Q: What surface does this nanobody cover on its target, a hemerythrin-like domain-containing protein from Gammaproteobacteria?

A: A mostly helical patch, with a short loop, where acidic and hydrophobic side chains sit together. The structures and binding effects discussed here are all computed, not measured.

Q: Here is the target: MMEEYDWLFHEHSIQEEMLEDCNEAANLLLWDECKETFNIMITMMKTHMALEEEVIYPAYERHPDLPQDPVKALRLEHDHLVQRFSDLYQILKKRNSEHLVSAIKLAILDLNHHHDKEEDFFPPMAGHLLLP

And here is the starting binder: DVQLQASGGGSVQAGGSLRLSCVASQNIDDFILMGWYRQVPGSQRERVALIGKDRAAYAGSVEGRFTISRDNAKNSIYLQMNNLKPEDSAVYYCRARNRGVYWGQGTQVTVSS

Predicted structure:
Amino acid sequence: MMEEYDWLFHEHSIQEEMLEDCNEAANLLLWDECKETFNIMITMMKTHMALEEEVIYPAYERHPDLPQDPVKALRLEHDHLVQRFSDLYQILKKRNSEHLVSAIKLAILDLNHHHDKEEDFFPPMAGHLLLP
Amino acid sequence: DVQLQASGGGSVQAGGSLRLSCVASQNIDDFILMGWYRQVPGSQRERVALIGKDRAAYAGSVEGRFTISRDNAKNSIYLQMNNLKPEDSAVYYCRARNRGVYWGQGTQVTVSS
Repeated sequence: MMEEYDWLFHEHSIQEEMLEDCNEAANLLLWDECKETFNIMITMMKTHMALEEEVIYPAYERHPDLPQDPVKALRLEHDHLVQRFSDLYQILKKRNSEHLVSAIKLAILDLNHHHDKEEDFFPPMAGHLLLP
Repeated sequence: DVQLQASGGGSVQAGGSLRLSCVASQNIDDFILMGWYRQVPGSQRERVALIGKDRAAYAGSVEGRFTISRDNAKNSIYLQMNNLKPEDSAVYYCRARNRGVYWGQGTQVTVSS
């Protein structure tokens, strides 16, 4: 099926949905559920980023006729995202609903923007050849 | 493979009651969150109620009228809907989350004035 070779970008959707679930749980003061969902999401995100940095980005970079600056920016965005989610976890530990919900909304925008860039630049590379 | 089976929809007059059921194919203690969502054609699905291990939360439009509950022995969650209004008419979906997200098939609720 088409979804099978697009599963990498499906993982983007899952990460975004899990972060939305964290936001909803925090807004409703379901703290244990928020923490558990967040921990699963961050583990998934880091594993996904490692795959991108080890396989996806290098496959793009081996094409010298493609712009290289966008993929360099994407690697930097990974570092920034890791830091943002580390900061989110510190806010979560304090259980301040208003602060966490506001910070998660900003992180959702950053994550969506990052994923949109990847999906725009990688569809020939990521959707079929790079993943089974 | 997780399966959710929703049931209990139907037609009622305004002010009436319905009880929705959602049976999971596995122990519902395995999920972080379960809940009910509803959708009117042409709109996004909206959250109606969520249930975690110890607590439940509701959309403001249904608070005081709807009650979500769980029965771990039957691997089920329920939505008791009282004092139904025409604006509650929608397809209702149950949802469960652990590492993945799972949706039941919808069950139609129609409230006539």

A: Numbering runs sequentially along each chain, with no antibody scheme. Mutations are always in the binder, and each variant is compared with the incumbent, the best design so far.

Q: The starting binder has no reliable pose, so A57 in CDR2 has no known contacts. Would A57S outcompete it for the target?

A: Plausibly it would, and it becomes the incumbent. A pose emerges with S57 against the target's L28. The added hydroxyl may suit this partly polar surface, though that contact alone does not explain the gain.

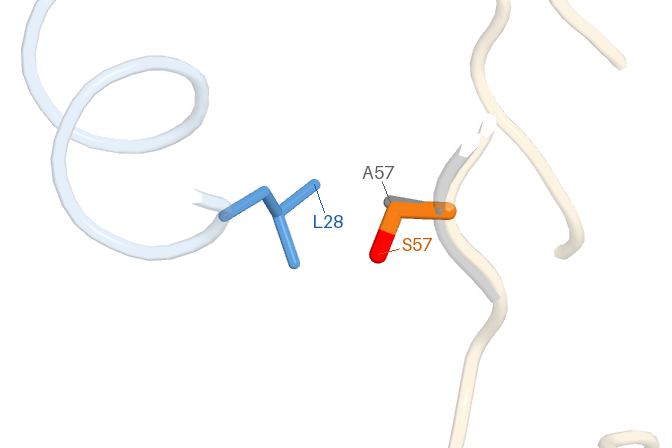
A57S beside the target's L28, with the old side chain gray, the new one orange and target residues blue. Each close-up shows one of several predicted models, with close polar atoms joined by dashes; only those that persist from model to model count as bonds in the text.

Q: V101 in CDR3 grazes the target's E17. Is V101Y predicted to be an improvement?

A: No, a large step backward, with no credible pose. The aromatic ring may be too bulky for this spot.

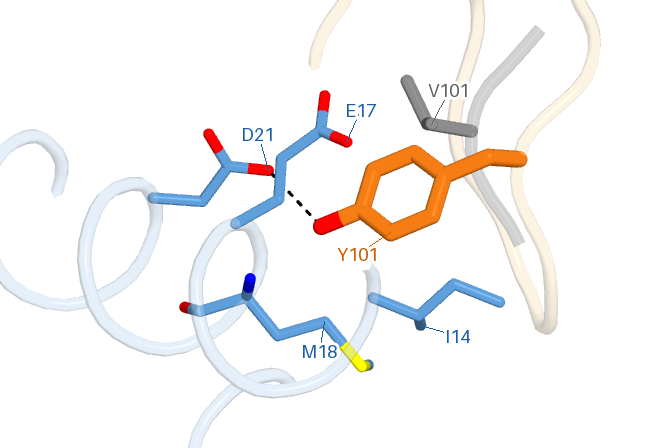
V101Y with the target's I14, E17, M18 and D21.

Q: Next come D54S, R97L and V101I together. D54 in CDR2 has no steady contact. In CDR3, R97 forms salt bridges with the target's E17 and D21 and lies against M18, while V101 grazes E17. Does the set help or hurt?

A: It is predicted to help, and all three carry forward. S54 brushes the target's L30 and E33, L97 rests on M18, D21 and T37, and I101 covers I14, E17 and M18. The binder's L33 gains contact with D21, while its R47 and L50 leave L28. Hydrophobic packing may outweigh the lost salt bridges, but this variant cannot apportion the credit.

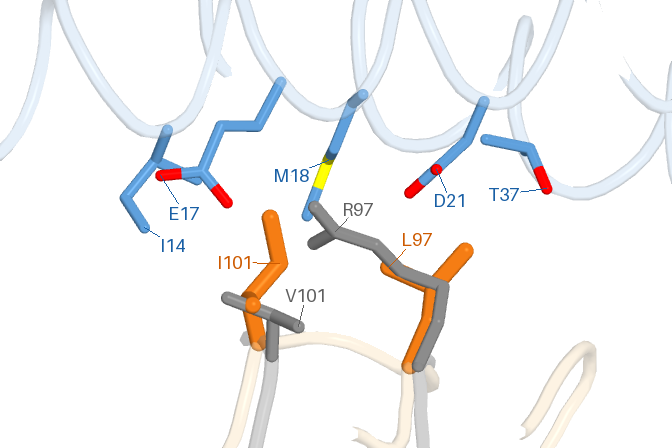
R97L and V101I with the target's I14, E17, M18, D21 and T37.

Q: R55 in CDR2 hydrogen-bonds to the backbone of the target's L28 and leans on L30. R99 in CDR3 skims M18, I40 and M44, and I101 covers I14, E17 and M18. What consequence do R55T, R99S and I101F have together?

A: Predicted binding becomes much weaker, and no dependable pose remains. Threonine may not reach the target's loop, or phenylalanine may crowd the helix; the causes cannot be separated.

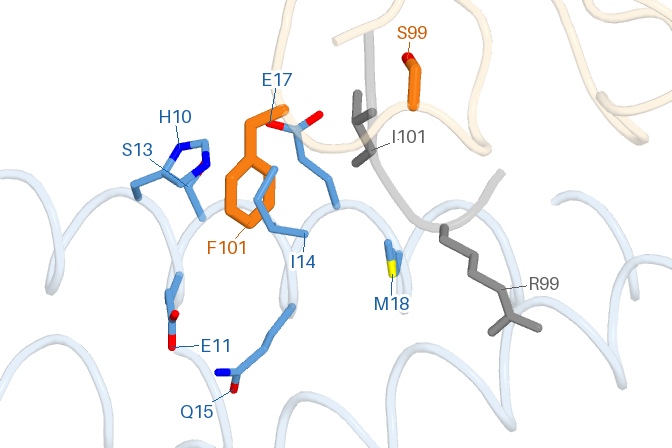
I101F and R99S, overlaid on the incumbent's pose, near the target's I14, E17 and M18.

Q: I'm worried that I101Y alone might wreck binding, given isoleucine's contacts with the target's I14, E17 and M18. Should I be?

A: Yes, binding is predicted to worsen sharply, leaving the placement uncertain. Tyrosine has now fared badly in two backgrounds, suggesting a poor fit for a large, flat ring.

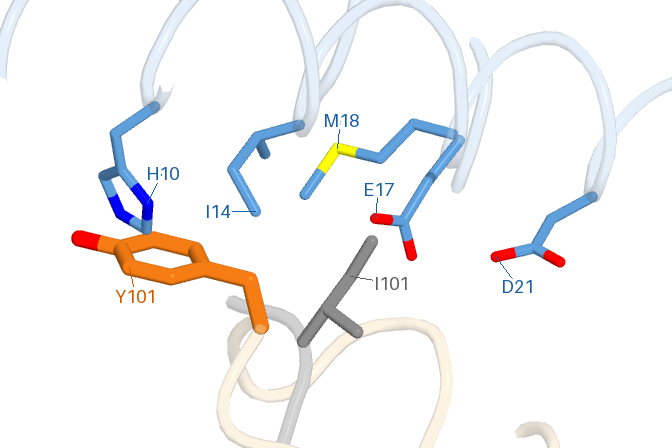
I101Y, overlaid on the incumbent's pose, with the target's I14, E17, M18 and D21.

Q: G100 in CDR3 makes only glancing contact with the target's M18. Would G100Y outcompete the incumbent?

A: No, plausibly it would lose. Tyrosine still only grazes M18, so it adds little packing and may restrict a backbone shape that glycine allows.

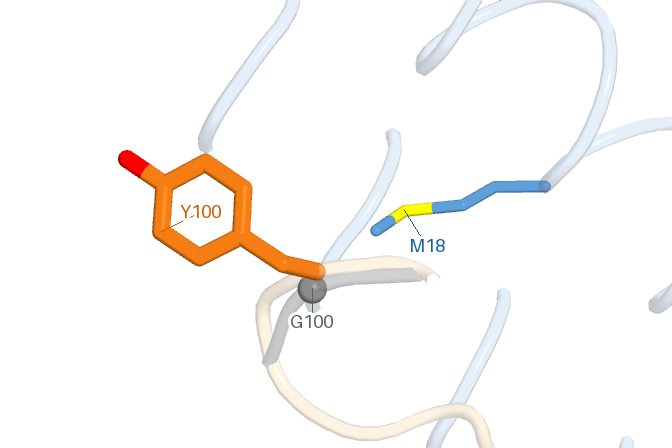
G100Y beside the target's M18.

Q: R95 in CDR3 forms salt bridges with the target's E17 and D21. Is R95K expected to improve on the incumbent?

A: No, it is a predicted step backward, although lysine keeps both bridges and packs against E17. The contacts leave this unexplained; arginine's broad guanidinium group may span two carboxylates better.

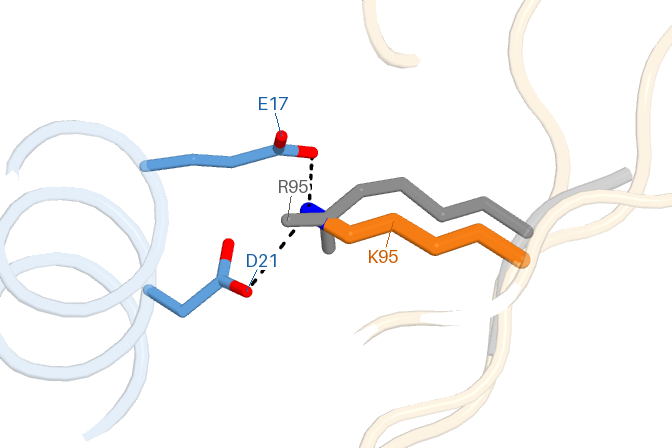
R95K with the target's E17 and D21.

Q: Back to R55, which holds the backbone of the target's L28 and touches L30. Does R55Y help or hurt?

A: It hurts badly in the prediction. The binder adopts a different pose, with Y55 against the target's I14, E17 and M18 and hydrogen-bonded to D21. Arginine's hold on the loop may help set the binder's orientation.

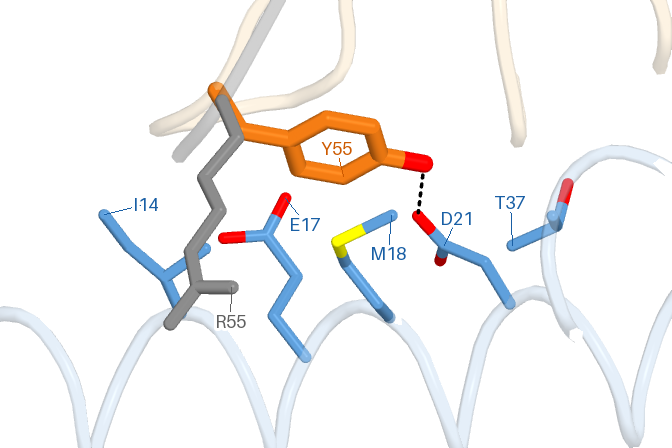
R55Y, with the old binder overlaid on the new pose, near the target's I14, E17, M18, D21 and T37.

Q: The binder's L33, in CDR1, lies against the target's D21 and E33. What does L33E do to binding?

A: Modelled binding becomes far weaker, with no convincing pose. A carboxylate placed between two acidic residues is probably repelled, whereas leucine fills the space without charge.

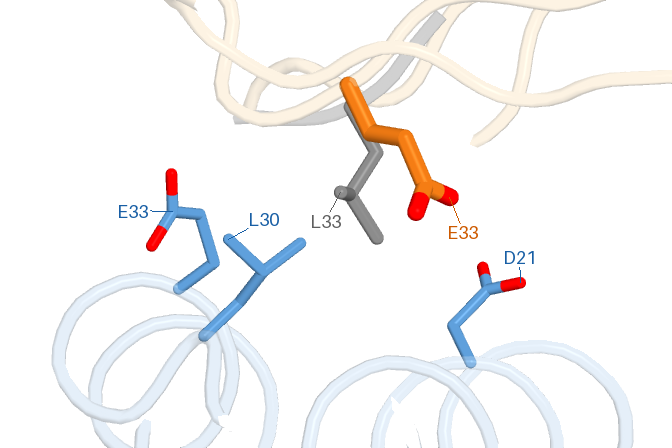
L33E, overlaid on the incumbent's pose, with the target's D21, L30 and E33.

Q: Its neighbor I32 rests on the target's E33 and E36. Should I worry about I32V?

A: No, it seems to leave predicted binding about the same, so the incumbent stays. Valine keeps both contacts, suggesting the extra carbon is dispensable. Elsewhere, the binder's S57 gains a hydrogen bond to E24 and its L97 loses contact with M18.

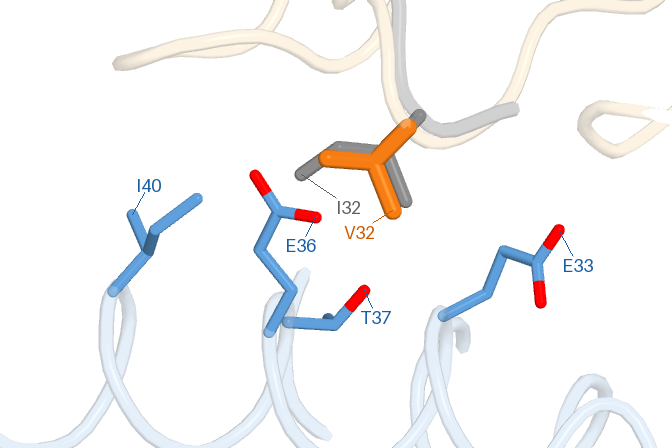
I32V with the target's E33, E36, T37 and I40.

Q: L50 in CDR2 sits against the target's E24. Would L50D beat the incumbent?

A: No, it is predicted to lose by a wide margin, without settling into a pose. Aspartate likely both sacrifices packing and repels E24.

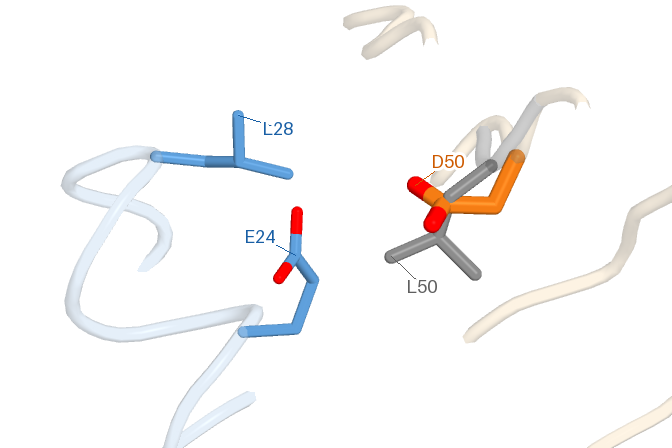
L50D, overlaid on the incumbent's pose, with the target's E24 and L28.

Q: I101L swaps the residue covering the target's I14, E17 and M18 for its isomer. Is that a predicted improvement?

A: No, a major step backward, and the pose becomes unreliable. Size and hydrophobicity barely change, so shape probably matters: isoleucine branches at the beta carbon, leucine one atom farther out.

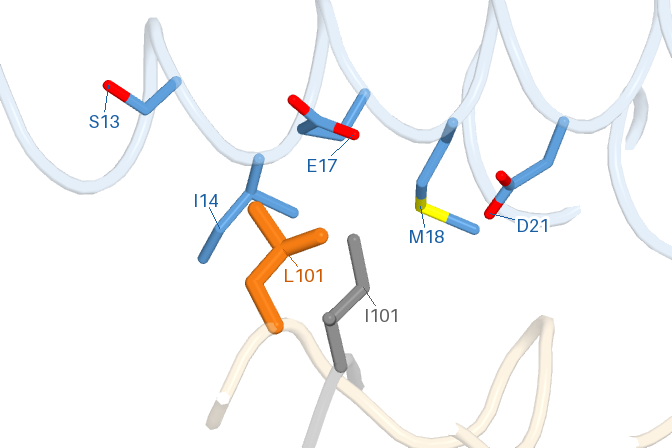
I101L with the target's S13, I14, E17, M18 and D21.

Q: L50 touches the target's E24, G52 in CDR2 brushes E33, and L97 rests on M18, D21 and T37. Do L50Y, G52S and L97F together help or hurt?

A: They are predicted to hurt greatly, and no trustworthy pose results. All three add bulk, so crowding is plausible, but none can be singled out.

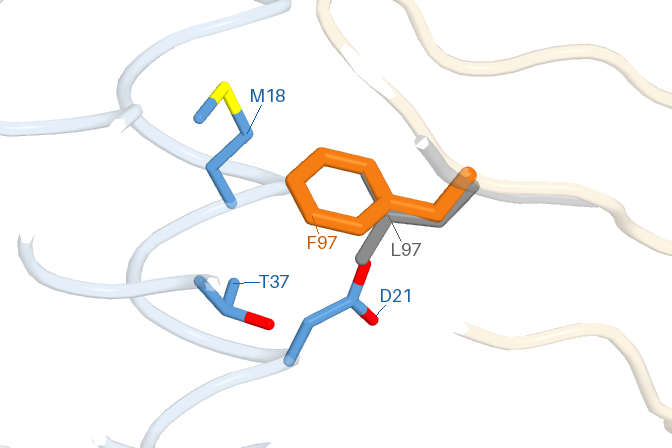
L97F with the target's M18, D21 and T37.

Q: What follows from I101V, which restores valine where isoleucine meets the target's I14, E17 and M18?

A: Computed binding becomes weaker. Valine packs only on M18, apparently too short to cover the rest. This isolates one of the three mutations adopted together and shows that V101I contributes in the incumbent.

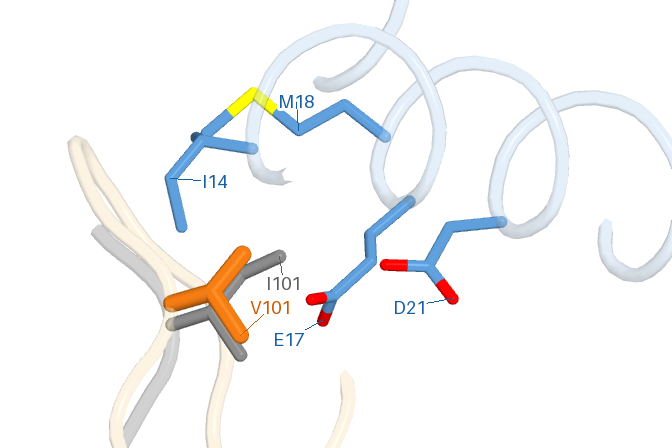
I101V with the target's I14, E17, M18 and D21.

Q: K53 in CDR2 makes a backbone hydrogen bond with the target's E33. Could K53R wreck binding?

A: No, it is predicted to enhance it, and this variant becomes the incumbent. R53 keeps that bond, packs against E33 and adds a salt bridge to E36, probably helped by its longer reach. The binder's S57 also gains a hydrogen bond to E24.

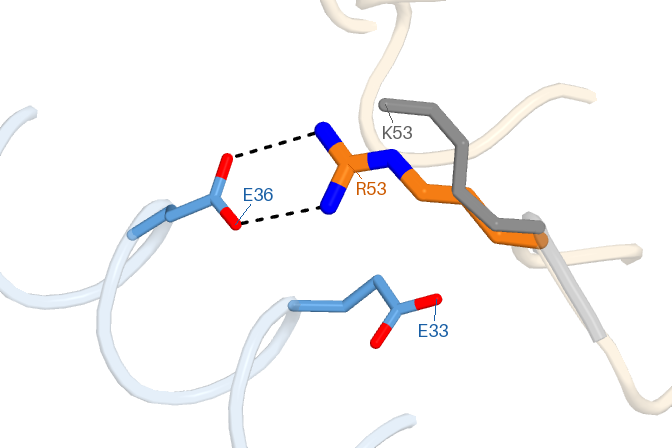
K53R with the target's E33 and E36.

Q: I32 rests on the target's E33 and E36, R99 skims M18 and I40, and I101 covers I14, E17 and M18. Would a variant with I32V, R99N and I101Y outcompete the incumbent?

A: No, plausibly it would lose heavily. V32 keeps its contacts, N99 grazes I40, and Y101 meets I14, M18 and M44 while hydrogen-bonding to E17. The binder gains some contacts elsewhere, but its R53 stops packing on E33 and its L97 leaves D21. Tyrosine is the likeliest culprit given its earlier results, though it is not isolated here.

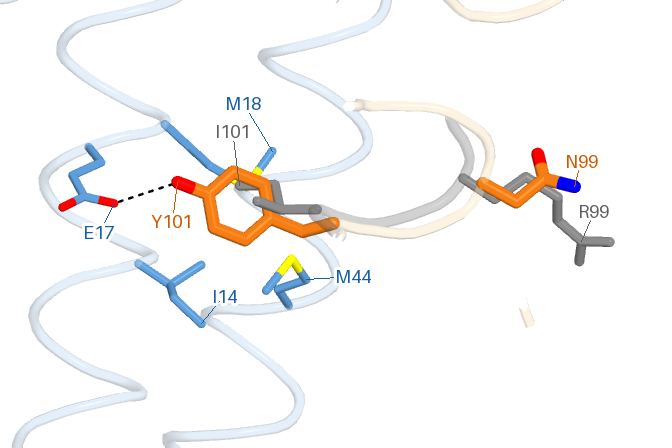
I101Y and R99N, with the old binder overlaid on the new pose, near the target's I14, E17, M18 and M44.

Q: G100 still just brushes the target's M18. Is G100N predicted to be an improvement?

A: No, a step backward. Asparagine finds no steady contact, though the binder's R53 gains a salt bridge to E33 and its S57 packs against E24. With two unlike replacements both losing, glycine's compactness or flexibility seems to matter.

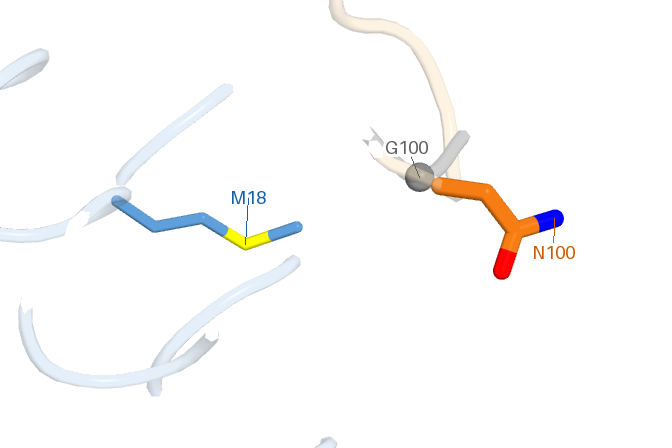
G100N beside the target's M18.

Q: R53 engages the target's E33 and E36, S57 hydrogen-bonds to E24 and touches L28, and L97 rests on M18, D21 and T37. Does reverting them with R53K, S57A and L97R help or hurt?

A: It hurts predicted binding severely. K53 keeps only the backbone bond, and A57 touches L28 and L30 without bonding to E24. R97 forms a salt bridge with D21 and a hydrogen bond to T37, but leaves M18. Other contacts shift, and the binder's R55 loses its bond to L28. The first two reversions undo individually favorable mutations, so the effect of L97R itself remains uncertain.

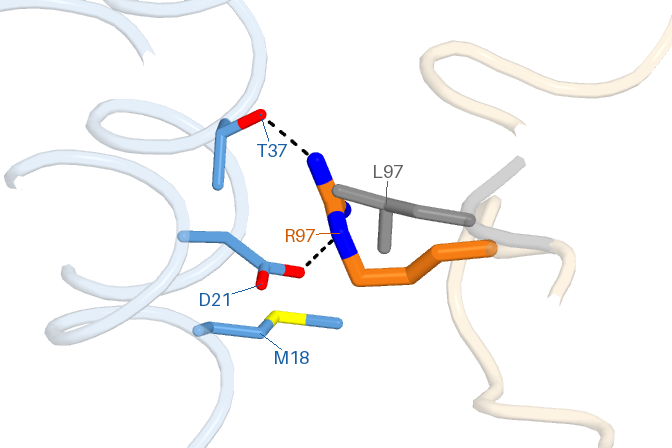
L97R with the target's M18, D21 and T37.

Q: Which design is best overall?

A: The one carrying K53R, D54S, A57S, R97L and V101I. It is predicted to bind far better than the start, with moderate confidence in its interface.

Its sequence is: DVQLQASGGGSVQAGGSLRLSCVASQNIDDFILMGWYRQVPGSQRERVALIGRSRASYAGSVEGRFTISRDNAKNSIYLQMNNLKPEDSAVYYCRALNRGIYWGQGTQVTVSS

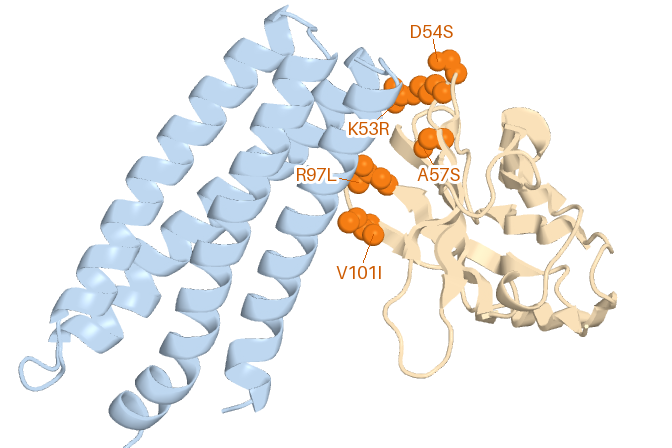
The final complex, with the target pale blue, the binder pale orange and side chains that differ from the start as orange spheres.

Q: What does this target want from a binder?

A: The predictions favor arginines facing its acidic residues: binder R95 at the target's E17 and D21, and R53 at E33 and E36, both preferred over lysine. Framework R47 also pairs with E24, though it is untested. At the target's loop, they favor R55 holding the L28 backbone, with a small polar S57 beside L28 and E24.

Aliphatic side chains supply the packing. Binder position 101 is especially selective, preferring isoleucine over the target's I14, E17 and M18. Leucines sit at binder positions 33, 50 and 97, although L97 is never tested alone, and position 32 accepts isoleucine or valine.

The predictions favor keeping glycine at 100, and avoiding acidic residues at 33 and 50, tyrosine at 55, and leucine or aromatic rings at 101.